# Minibinder variants against universal stress protein

The target is universal stress protein: MYDHILVPYDGSDEARKGAEHGIELAAALDATVHALYVIDLPGTPRALALRDDEEEMREEYRDYGEEVLANLGTVAEEHGVDYETHFKTGAPSEEIVEFAEGEGMDAIVLGSAFRGKLGNLLGGTTDKVVRTSSIPVISQRMSVNDI

The starting minibinder is: SKFEEMIIKLDKIEEKVIKESIKELKYIKANRDKYSPEEVEEMRVKVVDGYNEMEKILFKMHEETVEEYKKANQ

Here is the predicted structure of the unmutated complex.
């Protein structure tokens, strides 16, 4: 049964449509939406470790993510959907899959993996999640990355 | 380019498929009192399984398009 729907969201226009579809799906299934913002700090881990302002930078990105997820929360409220927010730091595709599998998500609903904008022709976060997710979904292929 | 046009077409089809699946799930929710809990679950599973079958096809077409793009540009 579908009870927990993961909706990764970064605040972009491309991600918004998918996130809204995820909320609509959750409403139709009487499921909880788990919105995930992944803090993707610039630079390599080694370069970040050398910065004196790393903690301030993390907090600044976190504050932005909280605003982004609060904005999506207004859409969830409009649909009467239970809504939880989550934060991870790291590579987006890896953190999304790890969260979904580790926290027992029943489905992942992404922004369009097959977006029509020119800049999305080369594989990005969505493409990587679809290729690597083992969220069973109810079936392995159901990897409901695009529901 | 032809690759970008194909990606746009796949995105539109994908959007239609998910919207139709949501519509069917909404119908089941609105009419669940007409069925047993077991019948409702079976109907939900059927909608999701149908979505999965369509998604497999669309994902493969997307993969093929991306591979052709890479070959043409590498």
């Amino acid at each position: 049964m579908y009870d927990h729907i993961l909706v990764p969201y970064d605040g972009s226009d491309e991600a918004r449509k998918g996130a809204e579809h995820g909320i609509e799906l959750a409403a139709a299934l009487d499921a909880t939406v788990h919105a995930l913002y992944v803090i993707d700090l610039p630079g390599t881990p080694r370069a970040l470790a050398l910065r004196d302002d790393e903690e301030e930078m993390r907090e600044e990105y976190r504050d932005y993510g909280e605003e982004v997820l609060a904005n999506l929360g207004t859409v969830a409220e409009e649909h009467g959907v239970d809504y939880e927010t989550h934060f991870k730091t790291g590579a987006p595709s890896e953190e999304i899959v790890e969260f979904a599998e580790g926290e027992g998500m029943d489905a992942i609903v992404l922004g369009s993996a097959f977006r029509g904008k020119l800049g999305n022709l080369l594989g990005g976060t969505t493409d990587k999640v679809v290729r690597t997710s083992s969220i069973p979904v109810i079936s392995q292929r159901m990897s409901v990355n695009d529901i | 380019s032809k690759f970008e046009e194909m990606i746009i077409k796949l995105d539109k089809i994908e959007e239609k498929v998910i919207k139709e699946s949501i519509k069917e799930l909404k119908y089941i929710k609105a009419n669940r009192d007409k069925y047993s809990p077991e019948e409702v679950e079976e109907m939900r599973v059927k909608v999701v399984d149908g979505y999965n079958e369509m998604e497999k096809i669309l994902f493969k077409m997307h993969e093929e398009t991306v591979e052709e793009y890479k070959k043409a540009n590498q």

Every structure here, and every gain, loss or tie in binding, is a computational estimate rather than a measurement.

## Trial 1: E15→Q

For the E15→Q variant, the predicted strength of binding shrinks. The mutation removes a negative charge from binder helix 1 while preserving side-chain size. Neither design is placed reliably on the target, so contacts cannot explain the loss.

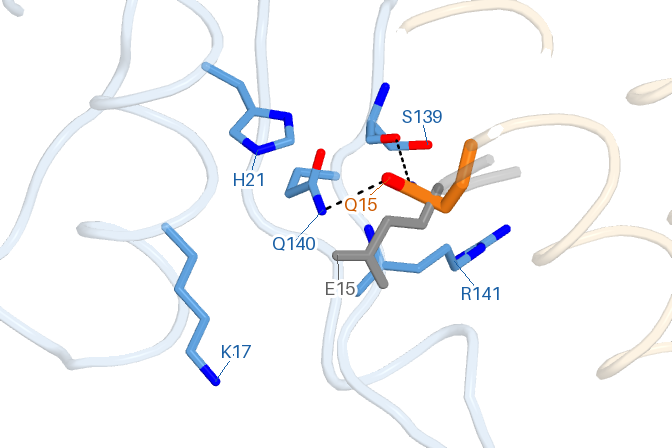
E15→Q near target K17, H21, S139, Q140 and R141, with the old side chain gray, the new one orange and target residues blue. Throughout, dashed lines are the polar contacts of just the one model drawn; the description keeps to bonds found in a majority of the models.

## Trial 2: I22→S

Modelled binding by the I22→S variant trails that of the running best, still the starting design. A branched hydrophobic residue in helix 1 becomes small and polar. Losing nonpolar surface may be the cost, but both binding poses are uncertain.

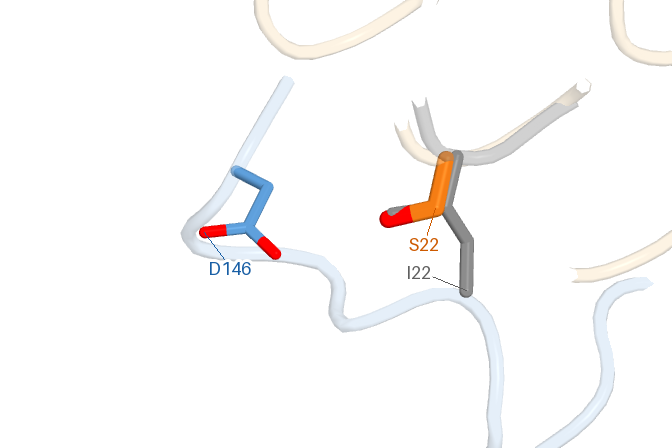
I22→S near target D146, with the old binder superimposed on the new pose.

## Trial 3: R44→W

In a word, the prediction for R44→W is worse. A bulky aromatic ring replaces a flexible, positive side chain in helix 2. With no dependable pose before or after, the cause remains open.

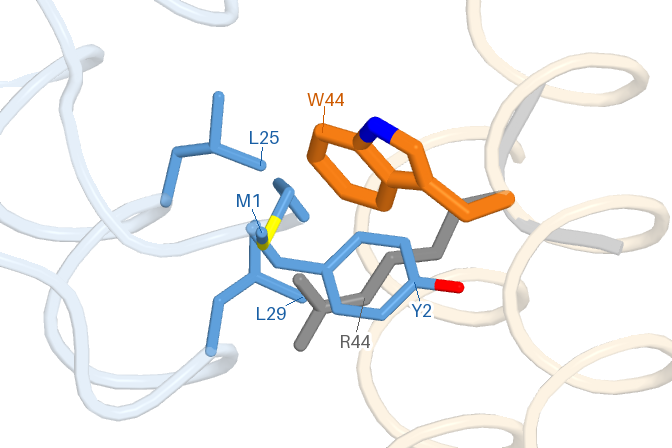
R44→W near target M1, Y2, L25 and L29, with the old binder overlaid on the new pose.

## Trial 4: E4→L

Benchmarked against the running best, the E4→L variant ranks lower for predicted binding. Leucine makes an acidic site near the start of helix 1 hydrophobic. The binder's placement stays unresolved, so no particular contact can be blamed.

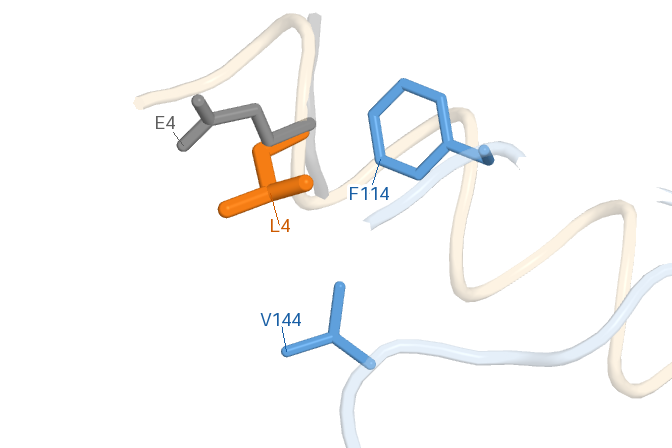
E4→L near target F114 and V144, with the old binder aligned to the new pose.

## Trial 5: I8→V

The variant assessed here is I8→V, and its computed binding is on par with that of the running best. This helix 1 side chain becomes shorter but stays branched and hydrophobic. Neither complex is certain enough for its contacts to be interpreted.

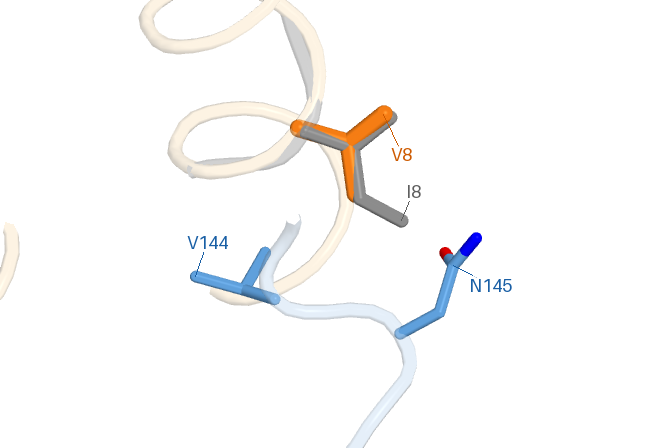
I8→V near target V144 and N145, with the old binder superimposed on the new pose.

## Trial 6: R44→L

As for R44→L, the binder is expected to hold the target more loosely. Leucine and tryptophan both fall short at this helix 2 site, which suggests that arginine's charge or polarity is useful. There is no trustworthy pose against which to check that idea.

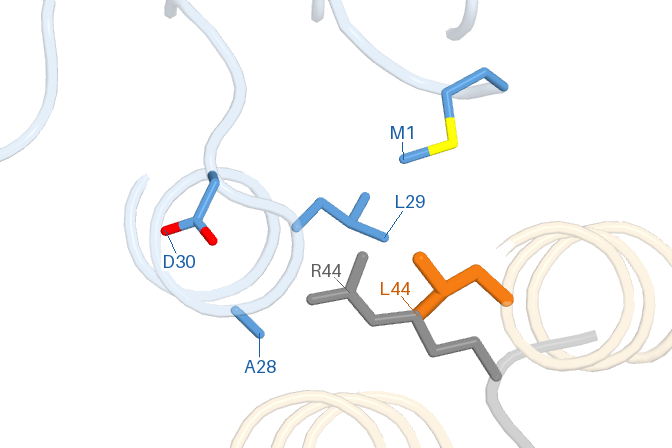
R44→L beside target M1, A28, L29 and D30.

## Trial 7: E14→D

For the E14→D variant, predicted binding strength holds about steady. Aspartate keeps the negative charge in helix 1 on a shorter side chain. The binding mode is still undefined, and the starting design remains the running best.

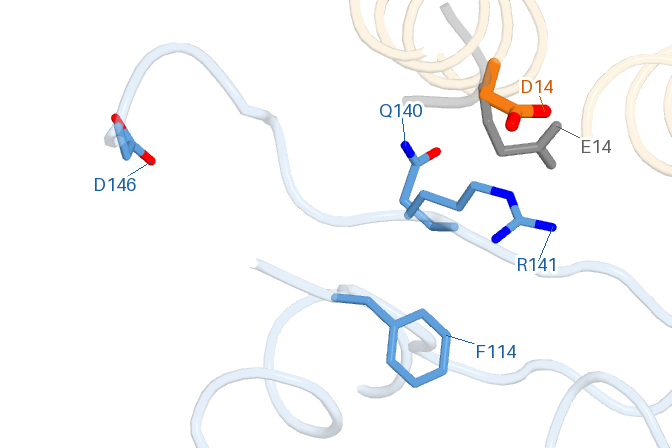
E14→D beside target F114, Q140, R141 and D146.

## Trial 8: Y51→L

Predicted binding by the Y51→L variant far surpasses that of the running best. With tyrosine at this helix 2 position, the binder has no reliable placement. With leucine it settles into a defined pose, and L51 rests against I138 on a target strand. A compact aliphatic side chain plausibly fits this hydrophobic spot where the larger, hydroxyl-bearing ring does not. The mutation is carried forward.

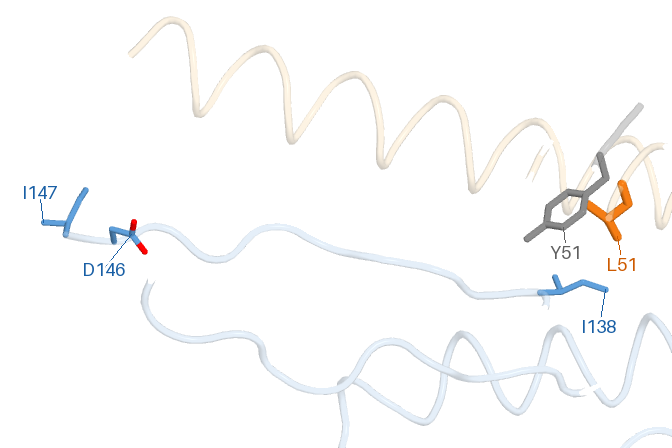
Y51→L with target I138, D146 and I147.

## Trial 9: N52→F

Summed up in a word, the computed result for N52→F is better. In helix 2, asparagine hydrogen-bonds to target Y2 and touches target P136. Phenylalanine gives up that bond and lies against target Y2, A107, P136 and I138, so fuller coverage of this hydrophobic patch probably outweighs the loss.

Elsewhere, binder E15 and H62 gain packing with target K17 and R141, respectively, while binder I18, L25 and H62 lose it with target Q140, A28 and R115. N52→F joins Y51→L in the running best.

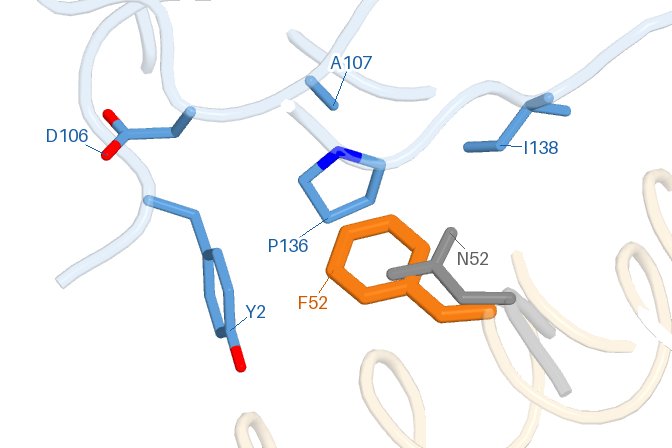
N52→F with target Y2, D106, A107, P136 and I138.

## Trial 10: I18→K

Set against the running best, the I18→K variant ranks far lower for modelled binding. The helix 1 isoleucine sits against target H21 and I138. Lysine keeps the H21 contact and hydrogen-bonds to target Q140 and the S139 backbone, but leaves I138. Binder D11 also loses its backbone hydrogen bond with target Q140, and binder E15 loses its salt bridge and packing with target K17. The new bonds apparently cannot repay these losses and the cost of putting a charge in a hydrophobic site.

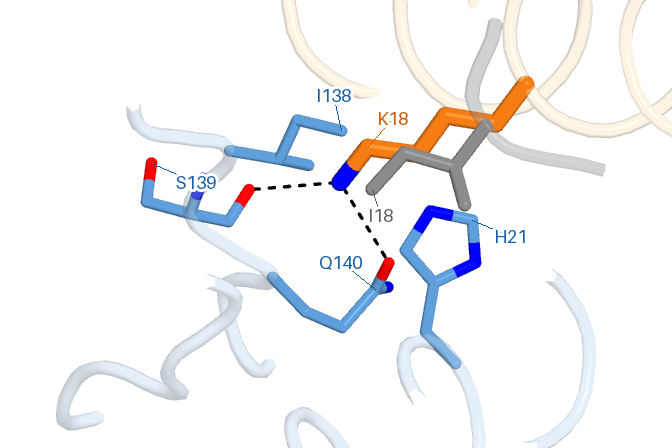
I18→K with target H21, I138, S139 and Q140.

## Trial 11: E63→D

Here the variant is E63→D, and its expected binding is level with that of the running best. Either acid in helix 2 forms a salt bridge with target R131, which may be why shortening the side chain matters little. E63 stays.

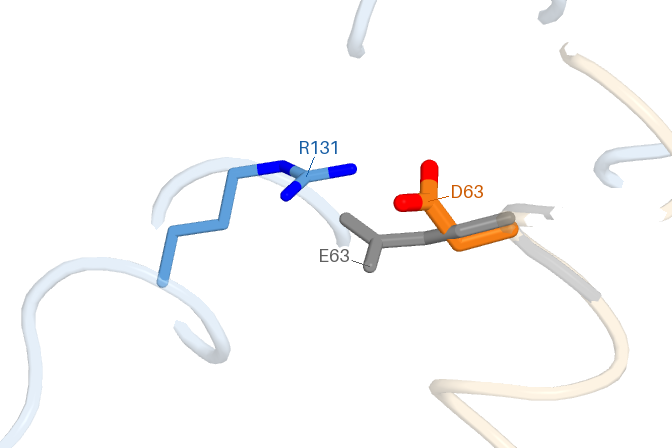
E63→D beside target R131.

## Trial 12: E14→N

With E14→N, the binder is predicted to grip the target more tightly. The helix 1 glutamate only grazes target S139, Q140 and R141, whereas asparagine hydrogen-bonds to the backbone of S139. An amide can donate a hydrogen bond as well as accept one, which may suit an exposed strand. That fits the lack of gain from the similarly sized aspartate, although that trial uses the starting design.

Binder H62 also gains a hydrogen bond to target R141, and binder K19 meets target H21. Binder F52 and F59 lose contact with target Y2 and R141, respectively. The running best now carries E14→N/Y51→L/N52→F.

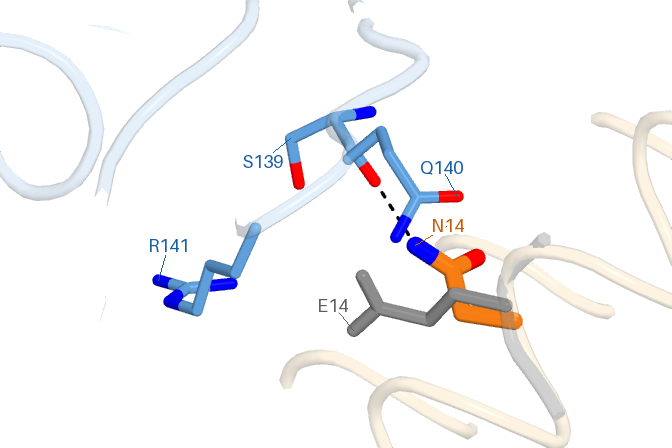
E14→N beside target S139, Q140 and R141.

## Trial 13: V45→T

For the V45→T variant, the computed strength of binding is about unchanged. Valine in helix 2 leans on target Y2, while the similarly shaped but more polar threonine only brushes target M1 and Y2. This packing seems to contribute little, and the mutation is not kept.

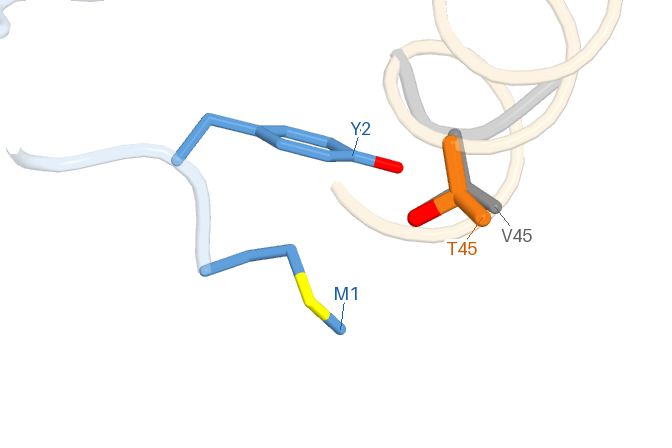
V45→T beside target M1 and Y2.

## Trial 14: F52→H

Modelled binding by the F52→H variant falls behind that of the running best. From helix 2, phenylalanine covers target A107, P136 and I138, but histidine retains only P136. Among other shifts, binder E63 comes close to the like-charged target D127. Histidine and asparagine both do worse than phenylalanine, suggesting that this patch prefers a large nonpolar surface and that an aromatic ring alone is not enough.

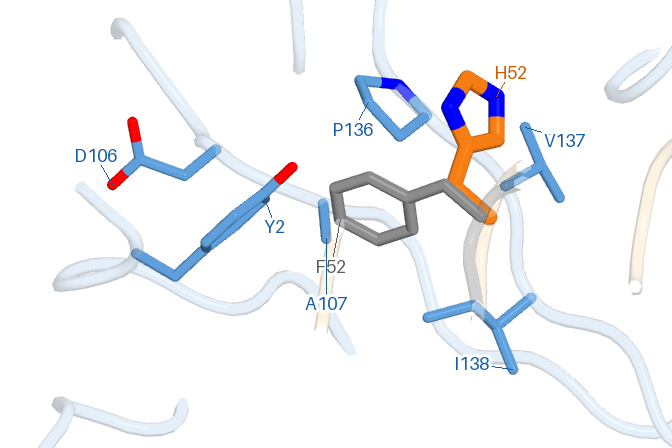
F52→H with target Y2, D106, A107, P136, V137 and I138.

## Trial 15: L51→V

The one-word prediction for L51→V is worse. Both helix 2 side chains touch target I138, so the contacts do not readily explain the drop. Valine may fill the space less fully, and its β-branching is less favorable in a helix. Taken with the tyrosine result, this points to a narrow preference for size and shape.

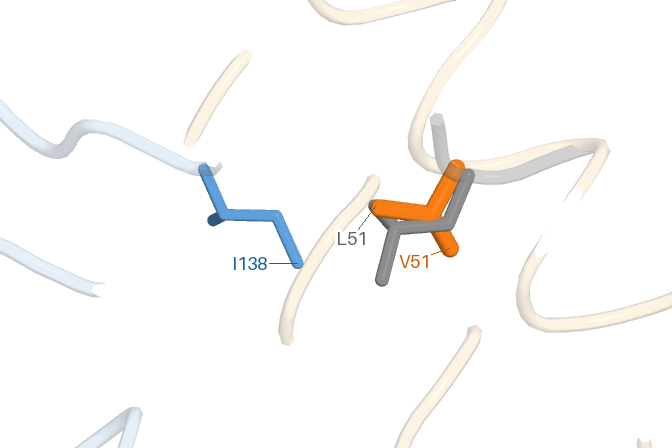
L51→V beside target I138.

## Trial 16: Y69→E

Compared with the running best, the Y69→E variant ranks about equally for predicted binding. Near the end of helix 2, tyrosine rests on target L118, which glutamate scarcely reaches. Binder E4 also loses contact with L118, while binder F52 regains target Y2. The ring appears dispensable, but the mutation brings no gain and is not kept.

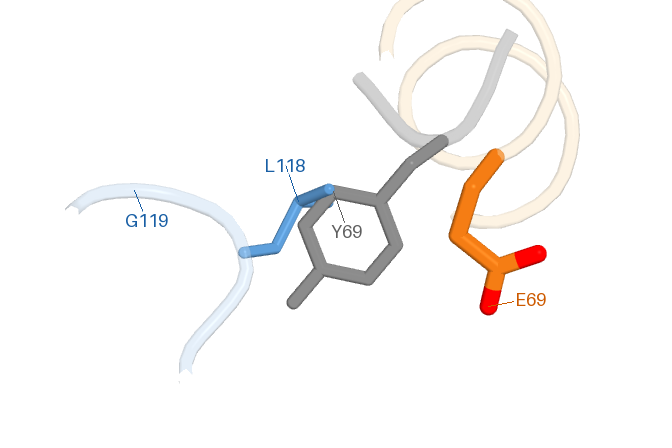
Y69→E beside target L118 and G119.

## Trial 17: E63→W

The variant under assessment is E63→W, and its computed binding is comparable to that of the running best. This helix 2 position trades a salt bridge with target R131 for packing against target L122. The two interactions may offset each other, or neither may matter much. E63 is retained.

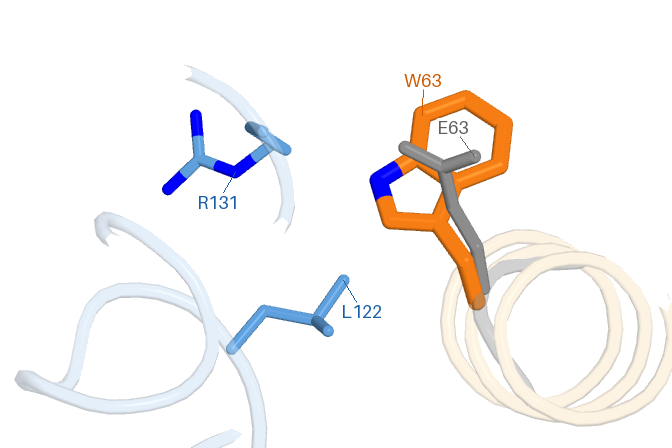
E63→W with target L122 and R131.

## The overall best design

The best design is E14→N/Y51→L/N52→F, which ranks far above the start for predicted binding and has a confidently modelled interface.

Its sequence is: SKFEEMIIKLDKINEKVIKESIKELKYIKANRDKYSPEEVEEMRVKVVDGLFEMEKILFKMHEETVEEYKKANQ

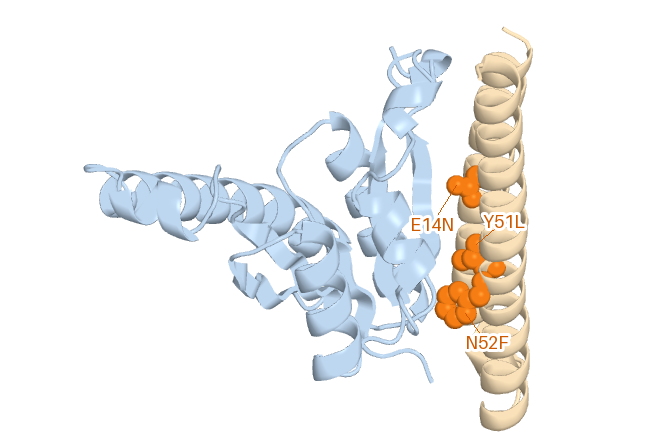
The whole final complex, with the target pale blue, the binder pale orange and side chains that differ from the start as orange spheres.

## What this target wants from a binder

The predictions favor a hydrophobic cluster around target I138. It is formed by isoleucine at binder position 18, leucine at 51 and phenylalanine at 52, with the ring extending over target A107 and P136. Beside it, they favor a short neutral amide at binder position 14 that can hydrogen-bond to the backbone of target S139.

Polar contacts surround this cluster in the final model. Binder E15 forms a salt bridge with target K17, which may explain why glutamate is preferred to glutamine. Binder K29 and R32 pair with target D30, and binder H62 hydrogen-bonds to target R141, though these positions are untested. Binder I22 lies against target E24 and L25, consistent with a preference for hydrophobic bulk over serine.

Binder positions 45, 63 and 69 tolerate the mutations tried. The predictions disfavor lysine at 18, tyrosine or valine at 51, and asparagine or histidine at 52. They also argue against adding hydrophobicity indiscriminately, since nonpolar replacements for binder E4 and R44 rank lower in the starting design. Nonpolar side chains appear to help most where their size and shape match the patch around target I138.